The target was the bacterial RNA-binding protein Hfq.

Target sequence: MAKSQINVQDQFLNKVRKEKIWVNVQLTTGKELEGYITSFDNFSLILKSSTDQLIYKHAISCISPYDKTGKFQTFEEKPGT

Starting minibinder sequence: QPPPLPYPFPAANGRGGFGQVPAVRIDGRAERLFRRYVRAYDRGDRAEARRAAARFFARLRRSYARDPELLRAFDENQRREEAAIDQ

Structure prediction before any mutation:
């Protein structure tokens, strides 16, 4: 199962948090939010823009960093995970 | 502007957390309490982590006192986070 995926997720979240990378968060409802991830725990994260929002990880479809250098695109590249 | 490069999250088809409300606005005090909780948890200070988490959820309950579905979600999420602290 996806134990390595869990470690990569934490690495991704820590990297975008520490480097203050603007992200797009797509929710399972289809809604999109943008901001900086300033803090997270096992179940949720804080997204900061003009306001702060608490978002639960179960409700996230994907997170897309606005990273023109391409440094983030290879964290999880496994078929069939 | 170029589109962002997506990083998928594994719970895309699951249901959990806030039921139908996946994101909740919080004020600056709630944000600071959440950060205190996470920092205390990361350093192993279970007593401070539990105190900060309890205050965080109390703040959320005051902010959304008229929304029983959110209040139920906050109760469930606090139990999850406190169980993780006690591990």
């Amino acid at each position: 199962m996806a134990k390595s995926q869990i470690n990569v997720q934490d690495q991704f979240l820590n990297k975008v948090r520490k480097e203050k990378i603007w992200v797009n968060v797509q929710l399972t409802t289809g809604k999109e939010l943008e901001g900086y991830i300033t803090s997270f725990d096992n179940f949720s994260l804080i997204l900061k823009s003009s306001t702060d929002q608490l978002i639960y990880k179960h409700a996230i479809s994907c997170i897309s960093p606005y990273d023109k250098t391409g440094k983030f695109q290879t964290f999880e590249e496994k078929p069939g995970t | 502007q170029p589109p962002p490069l997506p990083y998928p999250f594994p719970a895309a088809n699951g249901r959990g957390g806030f039921g139908q409300v996946p994101a909740v606005r919080i004020d600056g005090r709630a944000e600071r309490l959440f950060r205190r909780y996470v920092r205390a948890y990361d350093r192993g200070d279970r007593a401070e982590a539990r105190r900060a988490a309890a205050r965080f959820f109390a703040r959320l309950r005051r902010s959304y006192a008229r929304d029983p579905e959110l209040l139920r979600a906050f109760d469930e999420n606090q139990r999850r986070e406190e169980a993780a602290i006690d591990q």

All structures and outcomes here came from computation, so they reflect predicted interfaces rather than measured affinities.

The first variant carried P4T and P10Y, and its modelled interaction was much weaker than that of the template, the best design so far. The binder's Pro4 had made no steady contact, and Pro10 only grazed the target's Gln9. No reliable pose emerged. Proline restricts the backbone, so these loop residues may have helped shape the segment between them.

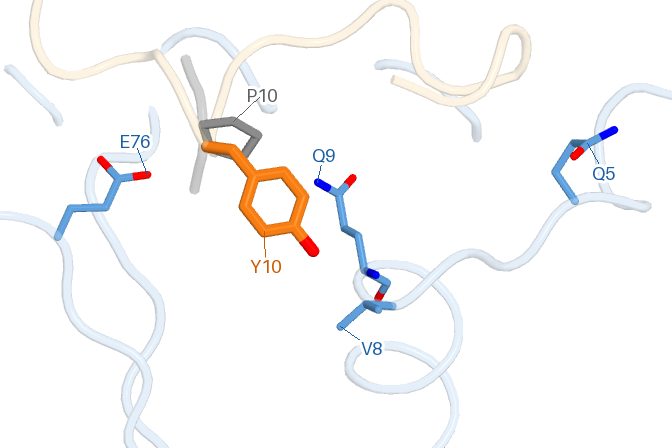
P10Y with target Gln5, Val8, Gln9 and Glu76; the old side chain is gray, the new one orange and the target's residues blue. In every panel, a dashed line is a polar contact in that particular model; the description keeps to bonds found in a majority of the models.

P6F alone was expected to reduce affinity sharply. In the binder's first strand, Pro6 had rested against the target's Cys62 and Ser64. The variant could not be placed with confidence, suggesting that the strand, as arranged in this template, did not readily accept the exchange.

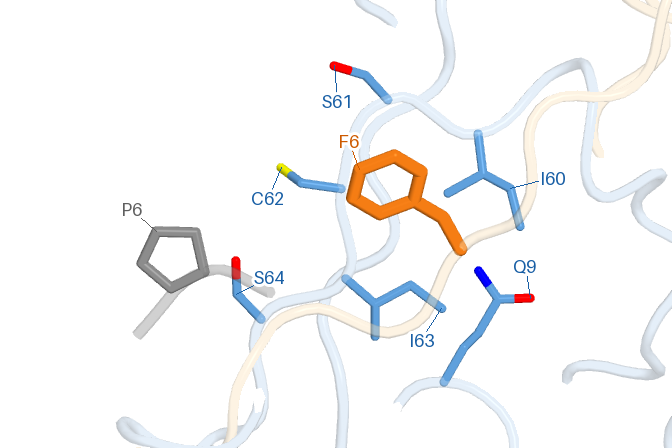
P6F laid onto the template's pose, with target Ser61, Cys62, Ile63 and Ser64.

Y7H with I26T came out far behind in the prediction. The binder's Tyr7 had packed against target Val8, Gln9 and Phe12 and hydrogen-bonded to the Gln9 and Ile63 backbones. Ile26 had lain against target Ile46 and Asp52. Both replacements were smaller and offered less nonpolar surface, which may explain why no convincing complex formed.

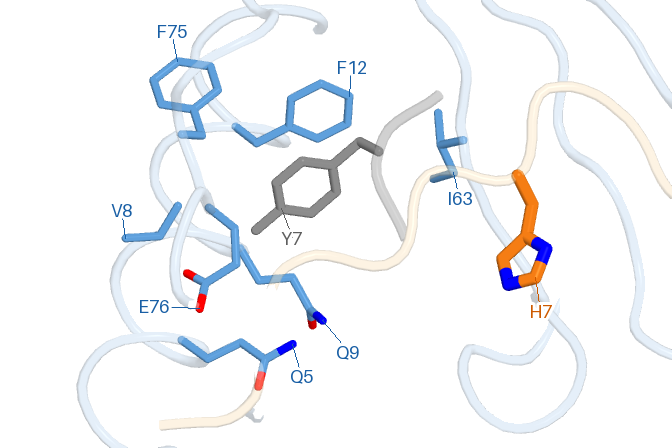
Y7H laid onto the template's pose, with target Val8, Gln9, Phe12 and Ile63.

With L5I, Y7S and A12P, the modelled interaction got weaker. The binder's Leu5 and Ala12 had barely reached the target, whereas serine removed the well-packed ring of Tyr7. That loss was a plausible cause, although the edits were not separated and the new pose was uncertain.

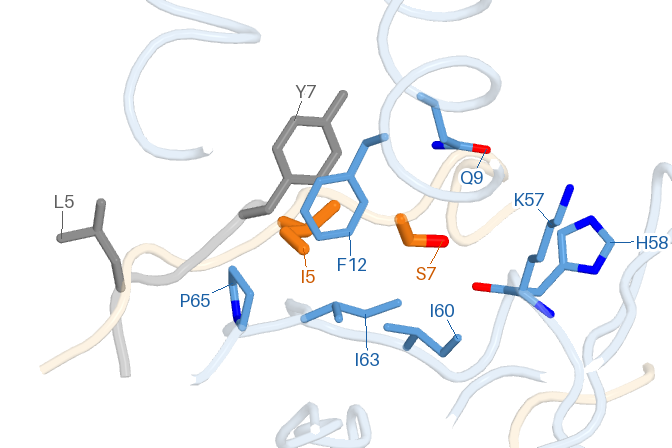
Y7S and L5I laid onto the template's pose, with target Gln9, Phe12, Ile60 and Ile63.

A variant combining G14K, A23E and V38Y fell well behind in the prediction and had no dependable pose. Ala23, in the binder's second strand, had packed against target Ile55, where a charge would probably be unwelcome. Gly14 and Val38 had only brushed the target, but their larger replacements may have strained the binder itself.

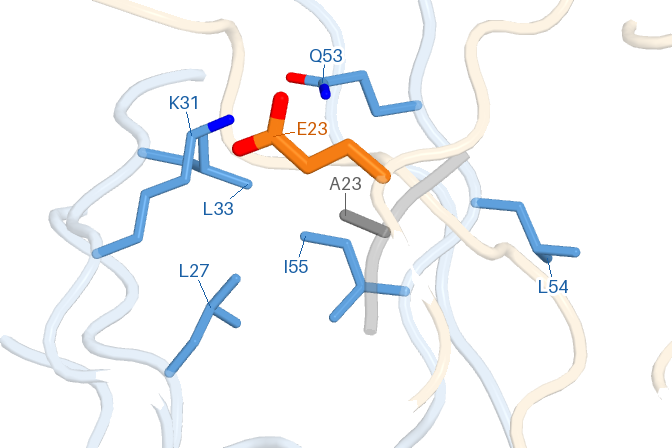
A23E laid onto the template's pose, with target Leu27, Leu33, Leu54 and Ile55.

F18Y and R80F together were expected to enhance affinity greatly. The binder's Phe18 had packed on target Tyr56, while the new Tyr18 just touched His58. In the binder's third helix, Phe80 met target Phe43, as Arg80 had. An uncharged aromatic ring plausibly suited that partner better, though neither edit was tested alone. Both entered the template.

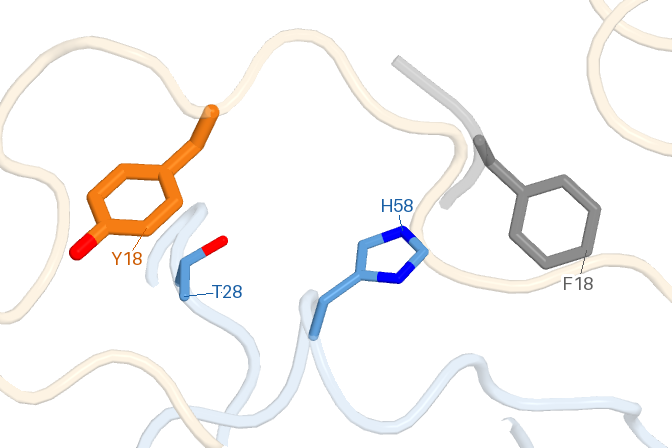
F18Y with target Thr28 and His58, the old binder laid onto the new pose.

F9L made the modelled interaction much weaker. The binder's Phe9 had sat among target Gln9, Lys57, Ile60 and Ile63, and with leucine no trustworthy pose remained. Keeping a hydrophobic side chain in this loop was apparently not enough to preserve the arrangement.

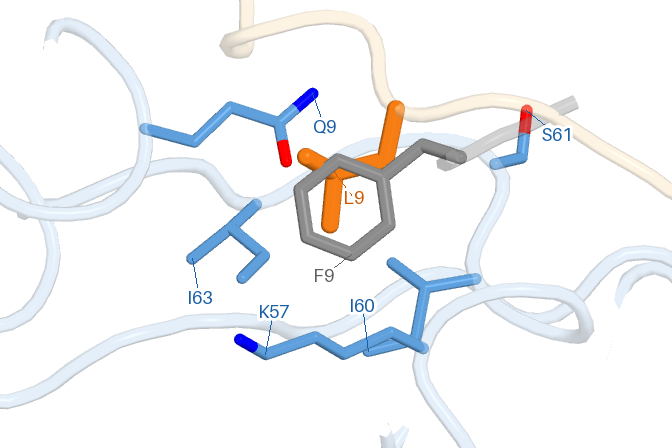
F9L with target Gln9, Lys57, Ile60 and Ile63.

A large drop in affinity was predicted for P6I, N13D and I26D. The binder's Pro6 and Asn13 had no steady contacts in this template, but Ile26 packed against target Asp52 and shared a backbone hydrogen bond with it. Aspartate there would bring two negative charges together, one possible reason the variant found no clear pose.

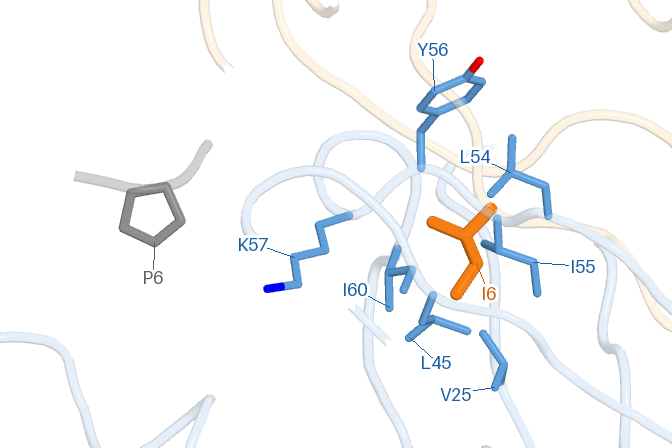
P6I laid onto the template's pose, with target Leu54, Ile55, Tyr56 and Lys57.

P4L, I26N and V38A also came out far behind in the prediction, with the complex unresolved. Of the three binder residues, only Ile26 had made substantial contact. Asparagine carried no charge, so repulsion from target Asp52 could not explain this result; lost nonpolar packing might.

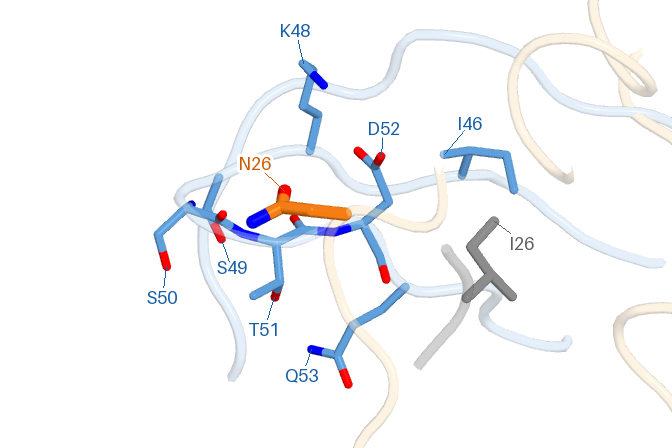
I26N laid onto the template's pose, with target Ile46, Thr51, Asp52 and Gln53.

The combination of I26F, N77E and E81F was expected to reduce affinity greatly. The binder's Asn77 had packed against and hydrogen-bonded to target Tyr56, while Glu81 lay against Phe43, near Asp41. The new pose was unreliable. Phenylalanine may have fitted poorly in place of the branched Ile26, or the longer, charged Glu77 may have disturbed the Tyr56 contact.

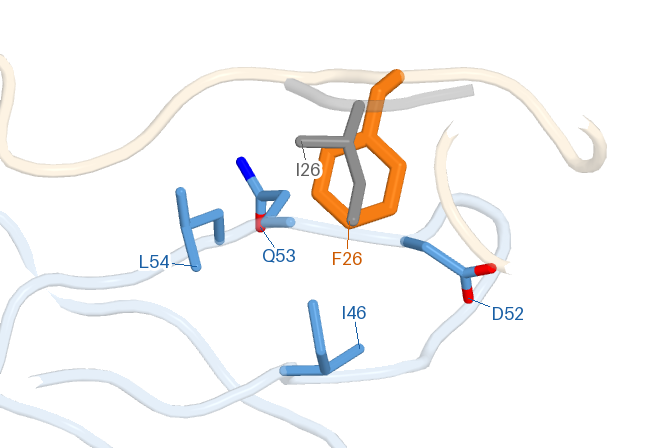
I26F with target Ile46, Asp52, Gln53 and Leu54.

For F9E with P22W, the modelled interaction got far weaker. The binder's Trp22 kept the backbone hydrogen bond to target Tyr56 and added packing on Leu27, Thr29 and Ala59. Glu9, however, held none of Phe9's contacts, the pose shifted, and binder Tyr37 lost its hydrogen bond to target Asp41. Extra local packing did not guarantee a better complex.

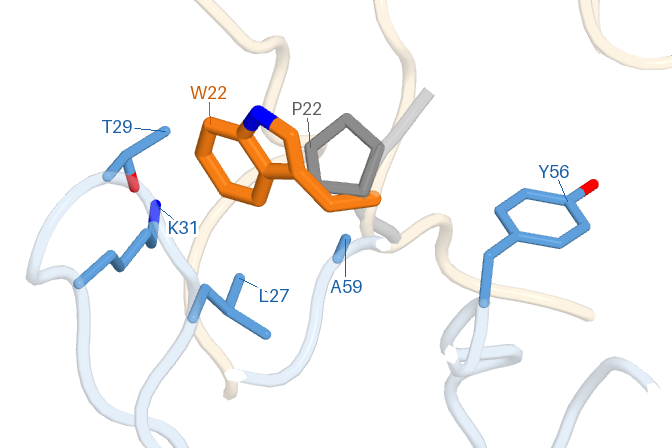
P22W with target Leu27, Thr29, Tyr56 and Ala59.

L5Y, F9S and F56L left the variant far behind in the prediction, without a credible pose. The binder's Leu5 had made no steady contact, but the other edits removed two engaged rings: Phe9, and Phe56, which reached from the second helix to target Leu54. Any of the three could have contributed.

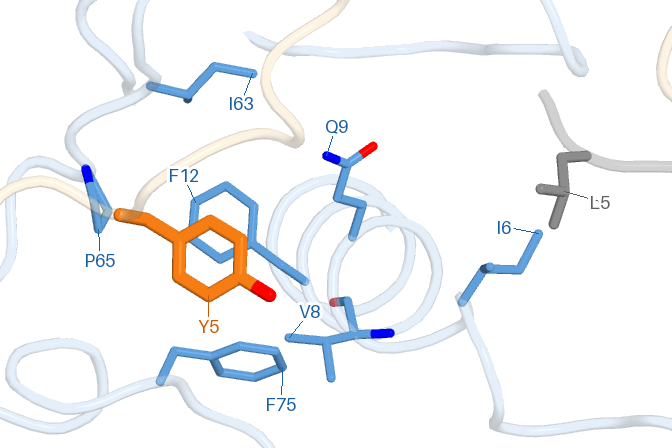
L5Y laid onto the template's pose, with target Val8, Gln9, Phe12 and Ile63.

Affinity was expected to fall steeply with P22M, I26R and F34Y. The binder's Pro22 and Ile26 had formed backbone hydrogen bonds with target Tyr56 and Asp52. Phe34, in the first helix, had nestled against target Ser39, Phe40, Asp41, Ile46 and Leu54, perhaps leaving little room for a hydroxyl. No firm pose emerged, despite the chance for Arg26 to pair with Asp52.

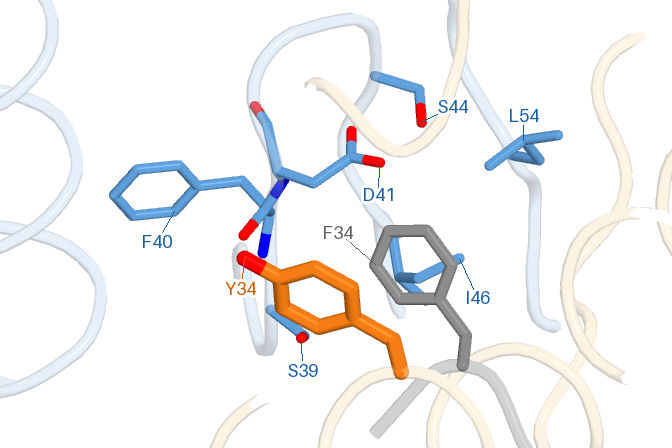
F34Y laid onto the template's pose, with target Ser39, Phe40, Asp41, Ile46 and Leu54.

F9P came out ahead in the prediction. The contacts did not explain this: the binder's Pro9 kept none of Phe9's packing, and Tyr37 lost its hold on target Asp41. Since leucine had fared badly here, as had variants containing glutamate or serine, proline's backbone constraint may have been what mattered. The edit joined the template.

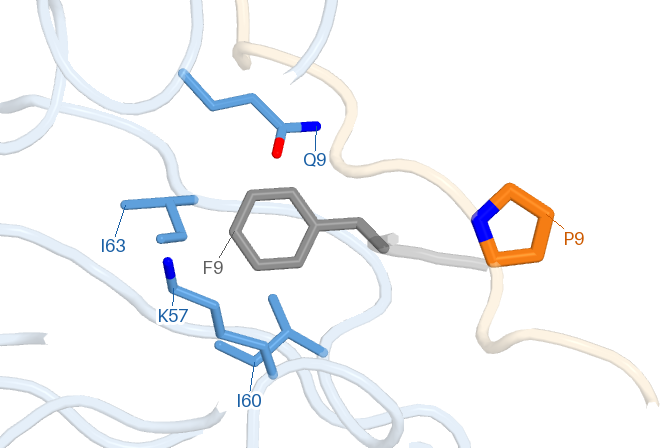
F9P with target Gln9, Lys57, Ile60 and Ile63.

Y18E with F34W made the modelled interaction much weaker and the pose uncertain. The binder's Tyr18 had by now packed on target Tyr56 and His58, with a backbone hydrogen bond to the latter. Glutamate removed that ring, while tryptophan may have been too large for Phe34's site beside target Ile46 and Leu54.

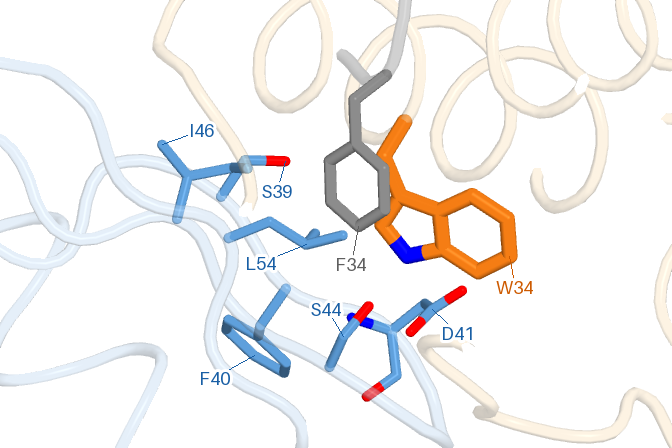
F34W with target Ser39, Phe40, Asp41, Ile46 and Leu54.

P6F, P22A and E81S were together expected to enhance affinity. The binder's Phe6 packed on target Cys62, where Pro6 had lost steady contact. Ala22 gave up packing on target Leu27 but kept the backbone bond to Tyr56, and Ser81 removed a negative charge near target Asp41, plausibly easing repulsion. Binder Tyr37 regained Asp41 and Leu5 gained target Gln9, although Tyr18 lost its bond to His58 and Ala23 its packing on Ile55. No edit could be credited alone, and P6F had fared badly in the starting design, so its effect probably depended on context. All three were kept.

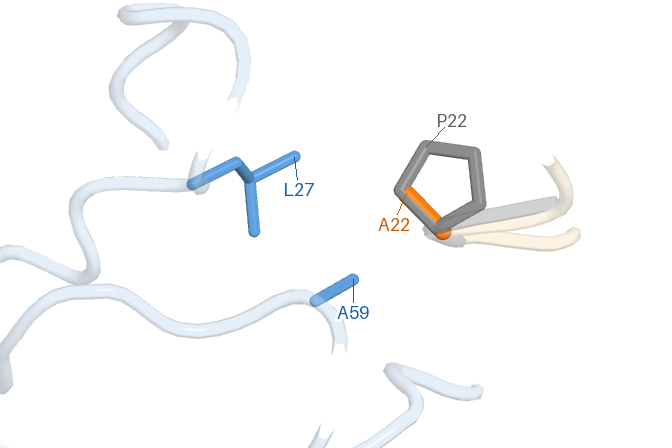
P22A with target Leu27 and Ala59.

This variant was the best overall, far ahead of the starting design in the prediction, and carried P6F, F9P, F18Y, P22A, R80F and E81S.

Final sequence: QPPPLFYPPPAANGRGGYGQVAAVRIDGRAERLFRRYVRAYDRGDRAEARRAAARFFARLRRSYARDPELLRAFDENQRFSEAAIDQ

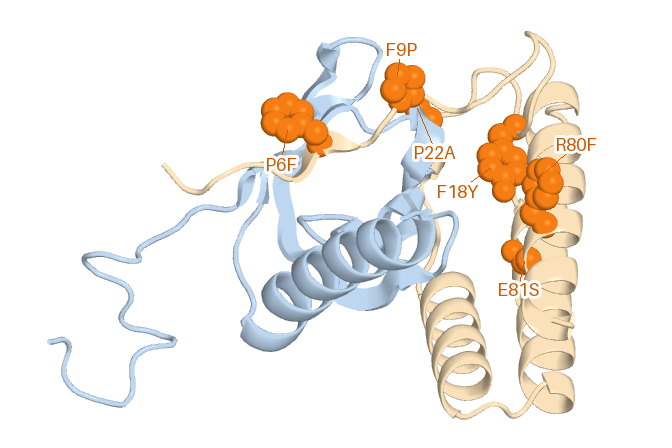
The whole final complex, with the target pale blue, the binder pale orange and side chains that differ from the start as orange spheres.

Overall, the predictions favored a binder that paired its backbone with two target strands: Leu5 and Tyr7 with target Ile63 and Ser61, and Ala22, Val24 and Ile26 with target Tyr56, Leu54 and Asp52. The first strand ended up shifted by two residues, with Leu5 taking Tyr7's former place by target Phe12 and Tyr7 taking Phe9's by Lys57 and Ile60. Both sites thus still held large, mostly nonpolar side chains, with proline preferred at binder position 9.

Elsewhere, the best models had aromatic rings at binder position 18 against target Tyr56 and His58, at 34 against Ile46 and Leu54, at 56 against Leu54, and at 80 against Phe43. They retained the branched, nonpolar Ile26, with binder Tyr37 and Asn77 hydrogen-bonding to target Asp41 and Tyr56. The predictions disfavored variants that shrank Tyr7, replaced Ile26, enlarged Phe34 or put new acidic side chains at packed positions, although those edits always came with others.